Researcher: The target is a DUF5615 domain-containing protein from Chloroflexota. What is the site like?

Modeller: It is mostly loops, with some helix, and mixes several aspartates with uncharged polar and hydrophobic side chains.

Researcher: The target sequence is: MAAVTTRLYIALYTDADVNGKLASQIRKHGYDAVSAYEVGNAGFDDGQQIEYAIQQERAILTHNAQDFEPLYEKYWNEGREHWGIIISDQMPIGEMLRRLLRLLDSVDSGEMRNGLRHLGEFK

The starting binder is this nanobody: QLQLVESGGGLVQAGGSLRLSCTASGSTRMMGWFRQGPGKEREFVAVINAYDGSTYYVDSVKGRFTISRDNAKNTLYLQMNSLKSEDTAVYYCAAEADSGSGSFRYWGKGTRVTVSS

This is the structural model for those sequences.
Amino acid sequence: MAAVTTRLYIALYTDADVNGKLASQIRKHGYDAVSAYEVGNAGFDDGQQIEYAIQQERAILTHNAQDFEPLYEKYWNEGREHWGIIISDQMPIGEMLRRLLRLLDSVDSGEMRNGLRHLGEFK
Amino acid sequence: QLQLVESGGGLVQAGGSLRLSCTASGSTRMMGWFRQGPGKEREFVAVINAYDGSTYYVDSVKGRFTISRDNAKNTLYLQMNSLKSEDTAVYYCAAEADSGSGSFRYWGKGTRVTVSS
């Protein structure tokens, strides 16, 4: 039986409502992140965004609590797996980066798997 | 329901400039431009966030196109310089459905830009 390889750090996918420069800033700090803009997905709806993140084995970061919290509940009820959903209020990119780096350093990919976290937890 | 009306499209020679406008019937946080060239899928061009003024551009237009917004007029602009034949497309203004919704759900009918050699 082959050993299961688990990614230690969260890999991020930032939704189109997130500042498109955030992913590159996260990468400059040594973490794995891509944005919807970088991969040509800026026009995707919420379902397409989370499905892309799942396919790429990435947690999705979004400002869109209104749509993604119900989507989390739907996936939970259906037993459908994902790599995590991170909800953030709108804030200046520097503060957002600071909180994301704290999250990335303290929450591993296994802890994020199938979860929902709010960036406000990492003030 | 938010309404978006584009204008400013036309025929222009390669190397020329054109400025597109999009008037919105109300405020929104995220507005952007997409385009669809002949035989191609619609693609992202540029976005601006009214919250912090931040912008993002597809690589093929960086340094040539500038997105801007006049918040008092609810008007989005796209200044297009150094136009190339590859920029020929119908250009669409897009906006998010609700403040903070994250999805571009409102779309204009488009304005045609033709770049001739």

Modeller: All the structures and binding outcomes here are computational estimates, and none has been measured. Residues are numbered sequentially along each chain, without an antibody scheme.

Researcher: What does Asp98→Glu/Ser103→Glu do to the nanobody?

Modeller: Asp98 has no steady partner, and Ser103 grazes target Asp45, Asp46 and Asn64. The design is predicted to bind far more weakly than the start, with no reliable pose. Glu103 may be repelled by those aspartates, though the two mutations aren't separated.

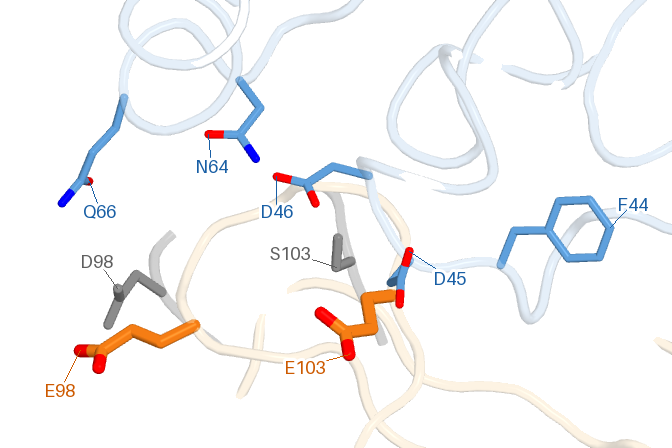
Asp98→Glu/Ser103→Glu near target Asp45, Asp46 and Asn64, with old side chains gray, new ones orange and target residues blue. Here and below, any dashes link polar atoms that lie close in one sampled model; a bond that most other predictions lack is treated as absent in the text.

Researcher: And Thr55→Asp/Phe104→Arg?

Modeller: Thr55 lightly contacts target Lys21, while Phe104 brushes target Ala16, Tyr37 and Ala42. This pair greatly underperforms the start in silico and cannot be placed confidently. Arginine is plausibly a poor match for that largely nonpolar patch.

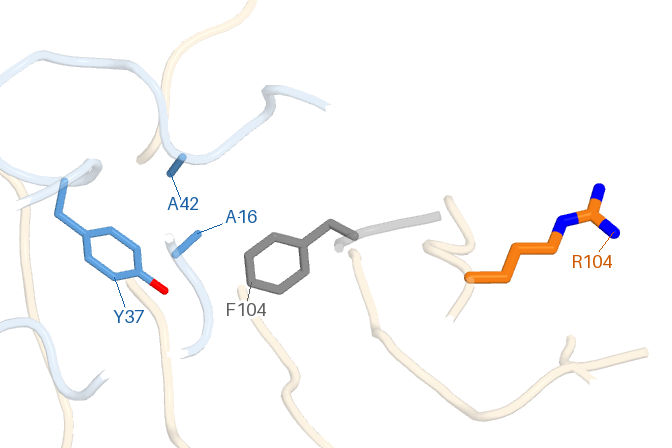
Phe104→Arg, laid onto the earlier pose, beside target Ala16, Tyr37 and Ala42.

Researcher: What about Tyr56→Lys/Gly102→Lys?

Modeller: Tyr56 rests against target Gly20 and Tyr37, and Gly102 just reaches target Asp17 and Asn64. Predicted binding is far weaker than the start's, and the pose is uncertain. Lysines might seem suited to an acidic site, but losing a ring or crowding the glycine's space could outweigh any attraction.

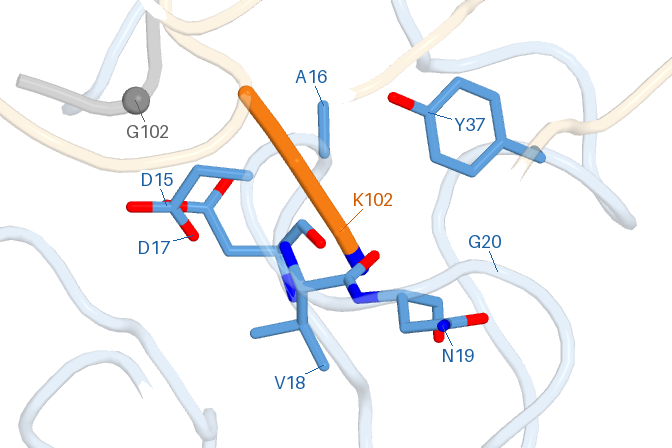
Gly102→Lys, laid onto the earlier pose, near target Asp15, Ala16 and Asp17.

Researcher: How does Ser99→Gly fare?

Modeller: Ser99 makes no consistent target contact. The design performs about the same in silico, so the start remains the best design so far. Gly99 only skims target Gln66, suggesting that the serine side chain matters little.

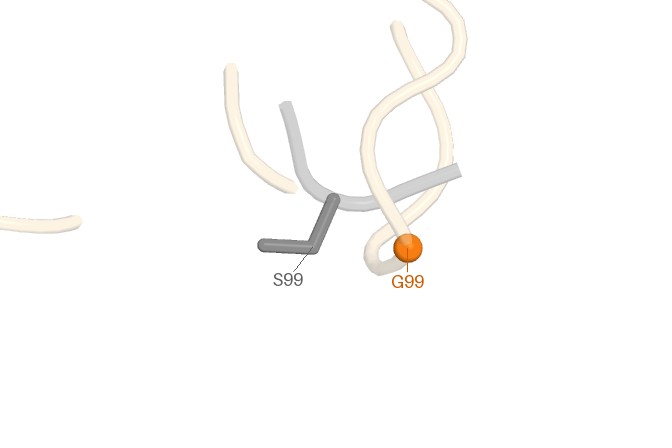
Ser99→Gly, with no target residue close enough to draw.

Researcher: What happens with Asn49→Phe/Ser103→Arg?

Modeller: Asn49 has only a glancing contact with target Gln90, as Ser103 does with target Asp45, Asp46 and Asn64. This design is predicted to bind more tightly, and both mutations carry forward. Phe49 lies against target Asp17, Val18, Asn19 and Tyr37. Arg103 forms salt bridges with target Asp15 and Asp46, packs against Asp45 and Asp46, and hydrogen-bonds to the target's Phe44 backbone. Binder Met30 also settles against target Ala16 and Asp17. Added packing, complementary charge or both could be responsible.

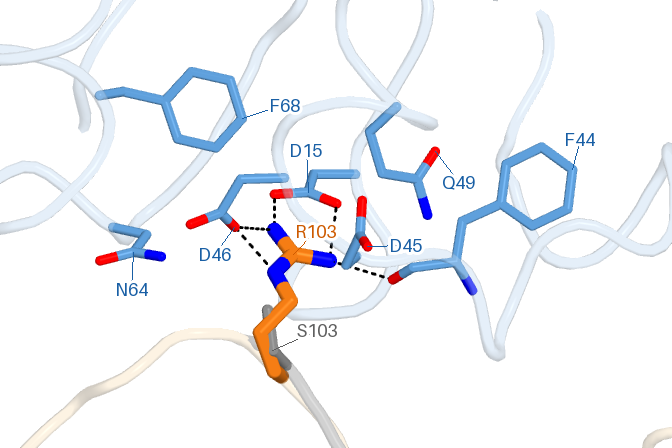
Ser103→Arg among target Asp15, Phe44, Asp45 and Asp46.

Researcher: On that background, what does Ser101→Tyr do?

Modeller: Ser101 hydrogen-bonds through its backbone to target Asn64. With tyrosine, the design underperforms in silico and is set aside. The ring meets target Asn64 and Gln66, but binder Met30 loses target Ala16, so the extra bulk may shift the neighbouring interface.

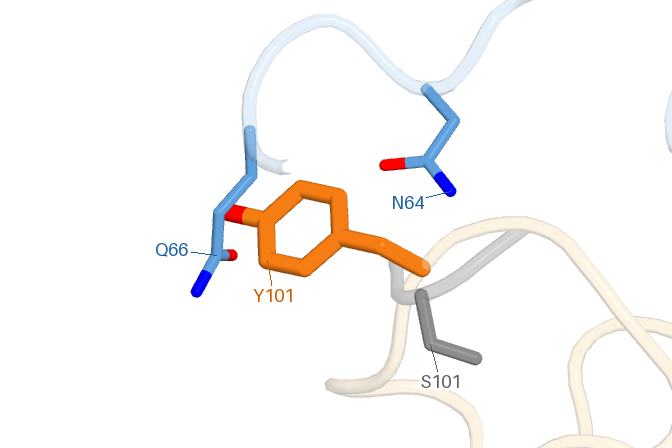
Ser101→Tyr beside target Asn64 and Gln66.

Researcher: And Ser54→Arg?

Modeller: Ser54 makes a hydrogen bond with target Asn19. The mutant is predicted to bind far more weakly than the best design so far, and no dependable pose emerges. A long, charged side chain probably cannot reproduce serine's close polar contact.

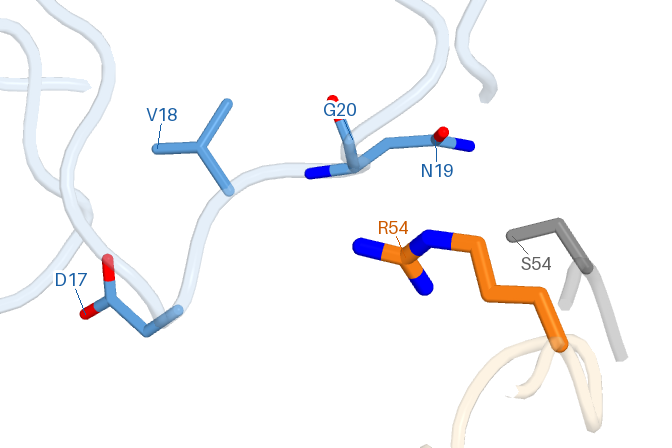
Ser54→Arg near target Asp17, Val18, Asn19 and Gly20.

Researcher: How about Ser101→Thr?

Modeller: This again replaces the serine whose backbone bonds to target Asn64. Predicted binding is weaker, so serine stays. Thr101 only brushes target Asp17, Asn64, Gln66 and Asp67, and binder Met30 loses its packing against target Ala16 and Asp17. Together with the tyrosine result, that suggests little room for a larger residue.

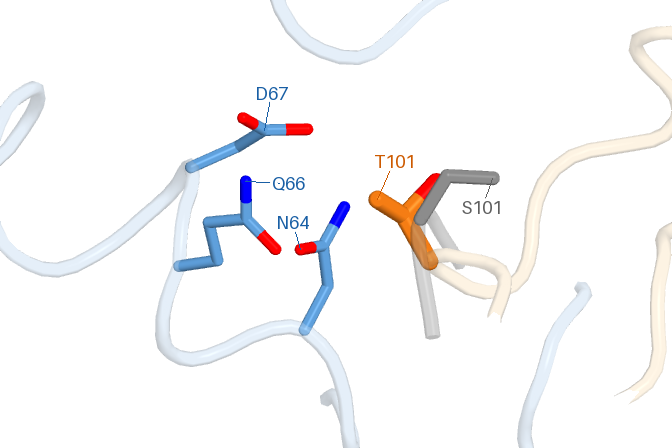
Ser101→Thr beside target Asn64, Gln66 and Asp67.

Researcher: What comes of Met30→Phe?

Modeller: Met30 sits against target Ala16 and Asp17. Phenylalanine outperforms it in silico and is kept. Phe30 packs against target Asp17, which gains a salt bridge to binder Arg29 and is no longer close to the like charge of binder Glu96. The ring may organize a better electrostatic setting for that aspartate. Binder Ser101 loses its bond to target Asn64, so that bond appears dispensable.

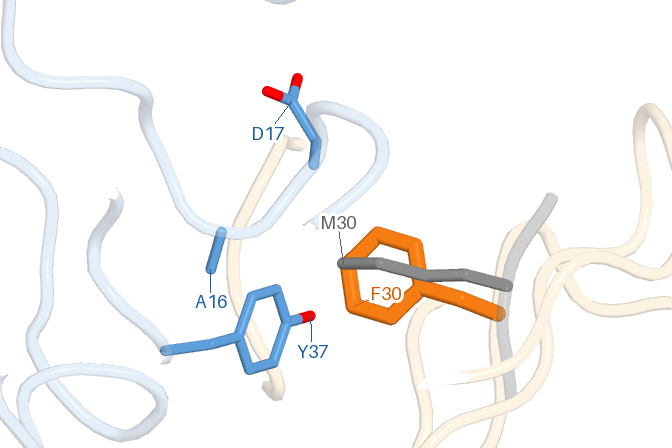
Met30→Phe near target Ala16, Asp17 and Tyr37.

Researcher: What about Phe30→Lys/Phe49→Leu?

Modeller: Both rings contact target Asp17, and Phe49 also covers target Val18, Asn19 and Tyr37. The design underperforms the best design so far by a wide margin in silico, with no trustworthy pose. Any attraction between lysine and the aspartate seemingly fails to replace the aromatic packing.

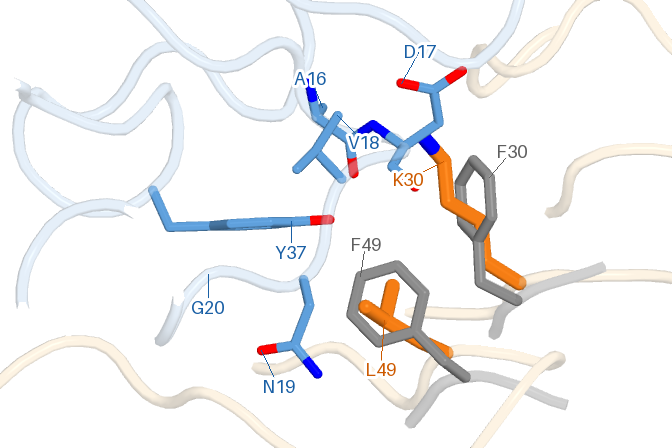
Phe30→Lys/Phe49→Leu near target Asp17, Val18, Asn19 and Tyr37.

Researcher: And Phe30→Asn/Phe49→Leu?

Modeller: The same two rings around target Asp17 are replaced. Binding is again predicted to be far weaker, with the pose unresolved, so both phenylalanines stay. Lysine's charge is thus unlikely to be the whole explanation, but both designs share Leu49, and neither shows which ring matters more.

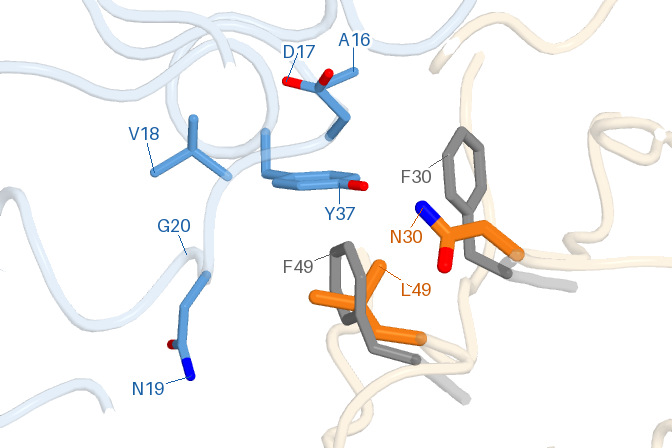
Phe30→Asn/Phe49→Leu near target Asp17, Val18, Asn19 and Tyr37.

Researcher: What does Arg103→Ser do?

Modeller: In the best design so far, Arg103 merely leans on target Asp45, without its earlier salt bridges. With serine restored, the nanobody is predicted to bind more tightly, and the mutation carries forward. Ser103 hydrogen-bonds to both the backbone and side chain of target Asp46, so a short hydroxyl seems to fit this loop better. That hints that Phe49 drove the earlier paired gain, although the background has since changed.

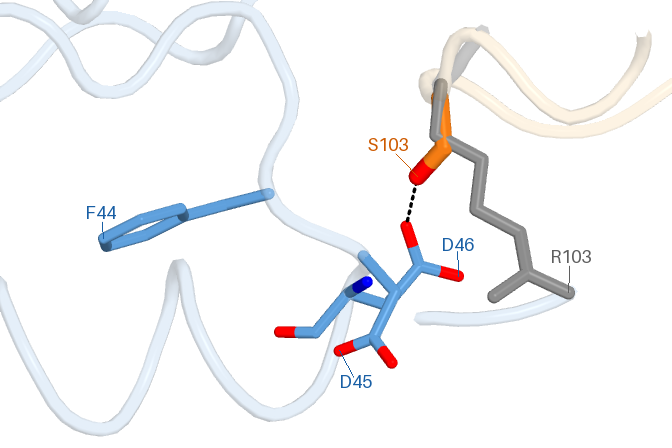
Arg103→Ser beside target Phe44, Asp45 and Asp46.

Researcher: How does Val47→Tyr/Ser54→His compare?

Modeller: Val47 packs against target Tyr37, and Ser54 bonds to target Asn19. In silico, the pair heavily underperforms the best design so far and has no convincing placement. Both replacements are larger, so crowding at either position is plausible.

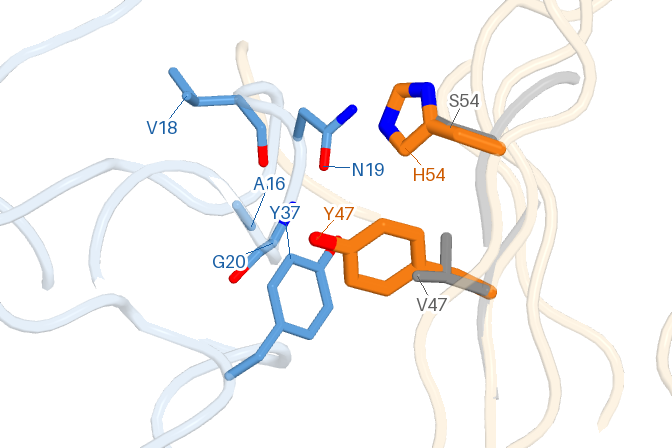
Val47→Tyr/Ser54→His, laid onto the earlier pose, near target Asn19 and Tyr37.

Researcher: And Tyr51→Phe/Ser99→Gly?

Modeller: Tyr51 lies along target Gln90, Met91 and Pro92, while Ser99 now grazes target Gln66. This combination outperforms in silico and becomes the best design so far. Both new residues keep those partners, and binder Arg29 adds packing against target Asp17. Since Ser99→Gly alone made little difference earlier, removing the tyrosine hydroxyl beside a fairly nonpolar patch may be what helps, but the contacts don't settle it.

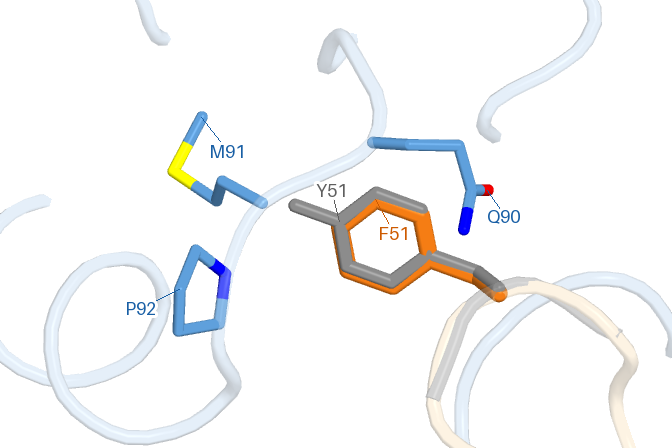
Tyr51→Phe beside target Gln90, Met91 and Pro92.

Researcher: What happens with Ser54→Met/Gly99→Asn?

Modeller: Ser54 holds its hydrogen bond to target Asn19, and Gly99 skims target Gln66. The design is predicted to bind far more weakly, so neither mutation is kept. Met54 rests on target Asn19 and Lys21 without that bond, while Asn99 still hardly reaches Gln66. Packing may be a poor substitute for serine's polar contact, though losing glycine's flexibility could contribute.

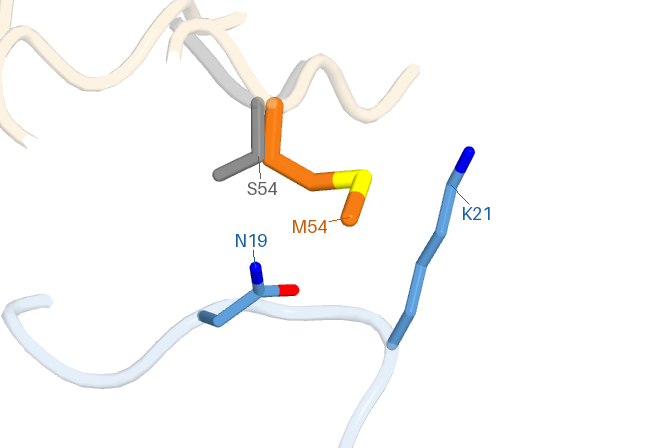
Ser54→Met beside target Asn19 and Lys21.

Researcher: What about Phe49→Ile/Phe51→Tyr?

Modeller: Phe49 spans target Asp17, Val18, Asn19 and Tyr37, and Phe51 covers target Gln90 through Pro92. The result greatly underperforms the best design so far in silico. Ile49 loses Tyr37 and only grazes the rest of its patch, Tyr51 loses Pro92, and binder Arg29 no longer packs against target Asp17. Branched isoleucine probably cannot cover what a flat ring does, although the tyrosine may share the cost.

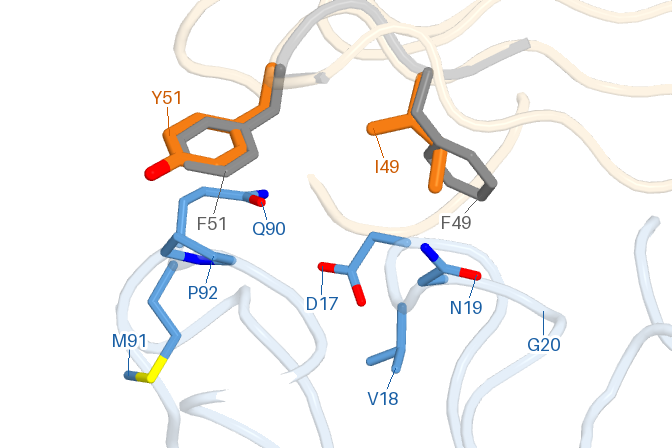
Phe49→Ile/Phe51→Tyr with target Asp17 through Gly20 and Gln90 through Pro92.

Researcher: And Phe51→Thr/Gly102→Thr?

Modeller: Phe51 covers that same target loop, while Gly102 lightly contacts target Asp15, Ala16, Asp17, Asp46 and Asn64. Predicted binding is much weaker, and the pair is dropped. Thr51 has no stable contact. Thr102 presses against target Asp17 and Asn64, but binder Arg29 loses its packing against Asp17, and binder Ser103 loses a hydrogen bond to the target's Phe44 backbone. Both the missing ring and a crowded loop could matter.

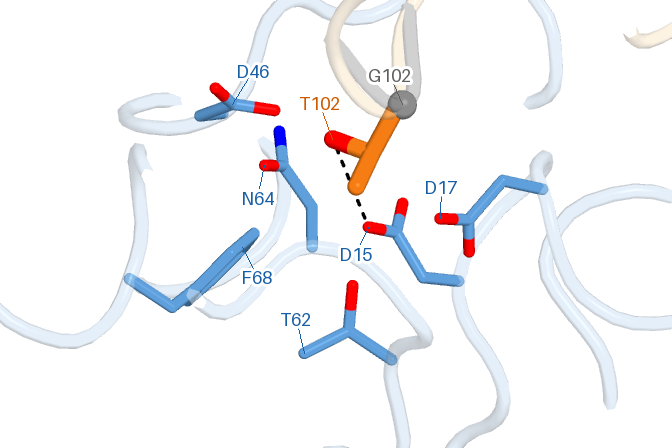
Gly102→Thr among target Asp15, Asp17, Asp46 and Asn64.

Researcher: How does Phe104→Pro fare?

Modeller: Phe104 now sits against target Tyr37 and Ala42. With proline, the design is predicted to bind far more weakly. Pro104 only brushes target Ala42 and Gly43. Binder Gly102 gains a backbone-to-backbone hydrogen bond with target Asp17, but that apparently cannot offset the lost ring or proline's constraint on the loop.

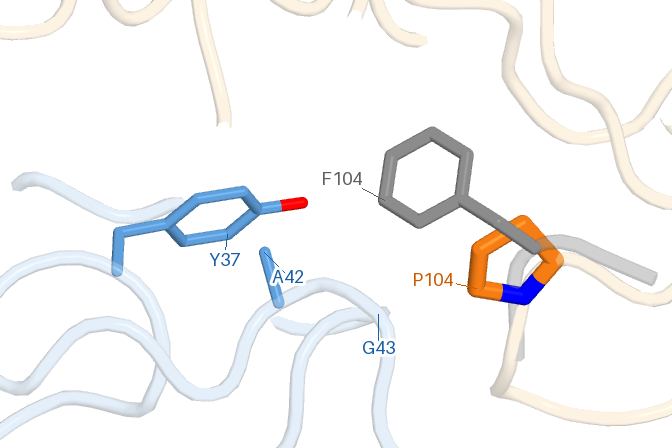
Phe104→Pro near target Tyr37, Ala42 and Gly43.

Researcher: Which design is best overall?

Modeller: The one carrying Met30→Phe/Asn49→Phe/Tyr51→Phe/Ser99→Gly. It is predicted to bind far more tightly than the start, with a confidently modelled interface. Its sequence is: QLQLVESGGGLVQAGGSLRLSCTASGSTRFMGWFRQGPGKEREFVAVIFAFDGSTYYVDSVKGRFTISRDNAKNTLYLQMNSLKSEDTAVYYCAAEADGGSGSFRYWGKGTRVTVSS

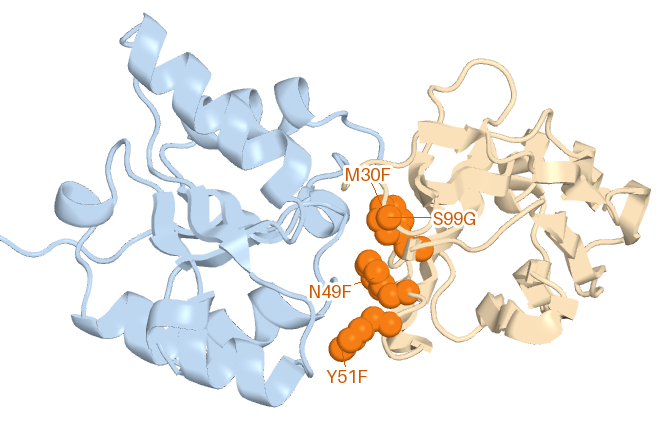
The whole final complex, with the target pale blue, the binder pale orange and side chains that differ from the start as orange spheres.

Researcher: What does this target want from a binder?

Modeller: The predictions favor aromatic packing supported by small polar residues. Binder Phe30 and Phe49 flank target Asp17, with binder Arg29 supplying a salt bridge, and binder Phe51 covers target Gln90 through Pro92. Target Tyr37 gathers the binder's Phe44, Val47, Phe49, Tyr56 and Phe104, while binder Phe34 meets target Ala42 and Gly43. Serine is favored at binder positions 54 and 103, for hydrogen bonds to target Asn19 and Asp46 respectively, and small residues suit binder positions 101 and 102.

The predictions disfavor trading the interface rings for nonaromatic side chains, enlarging binder Ser54, Ser101 or Gly102, and adding positive charge simply because the site is acidic. Much of that rests on paired mutations, so the most direct evidence is for phenylalanine at binder positions 30 and 104 and serine at 54, 101 and 103.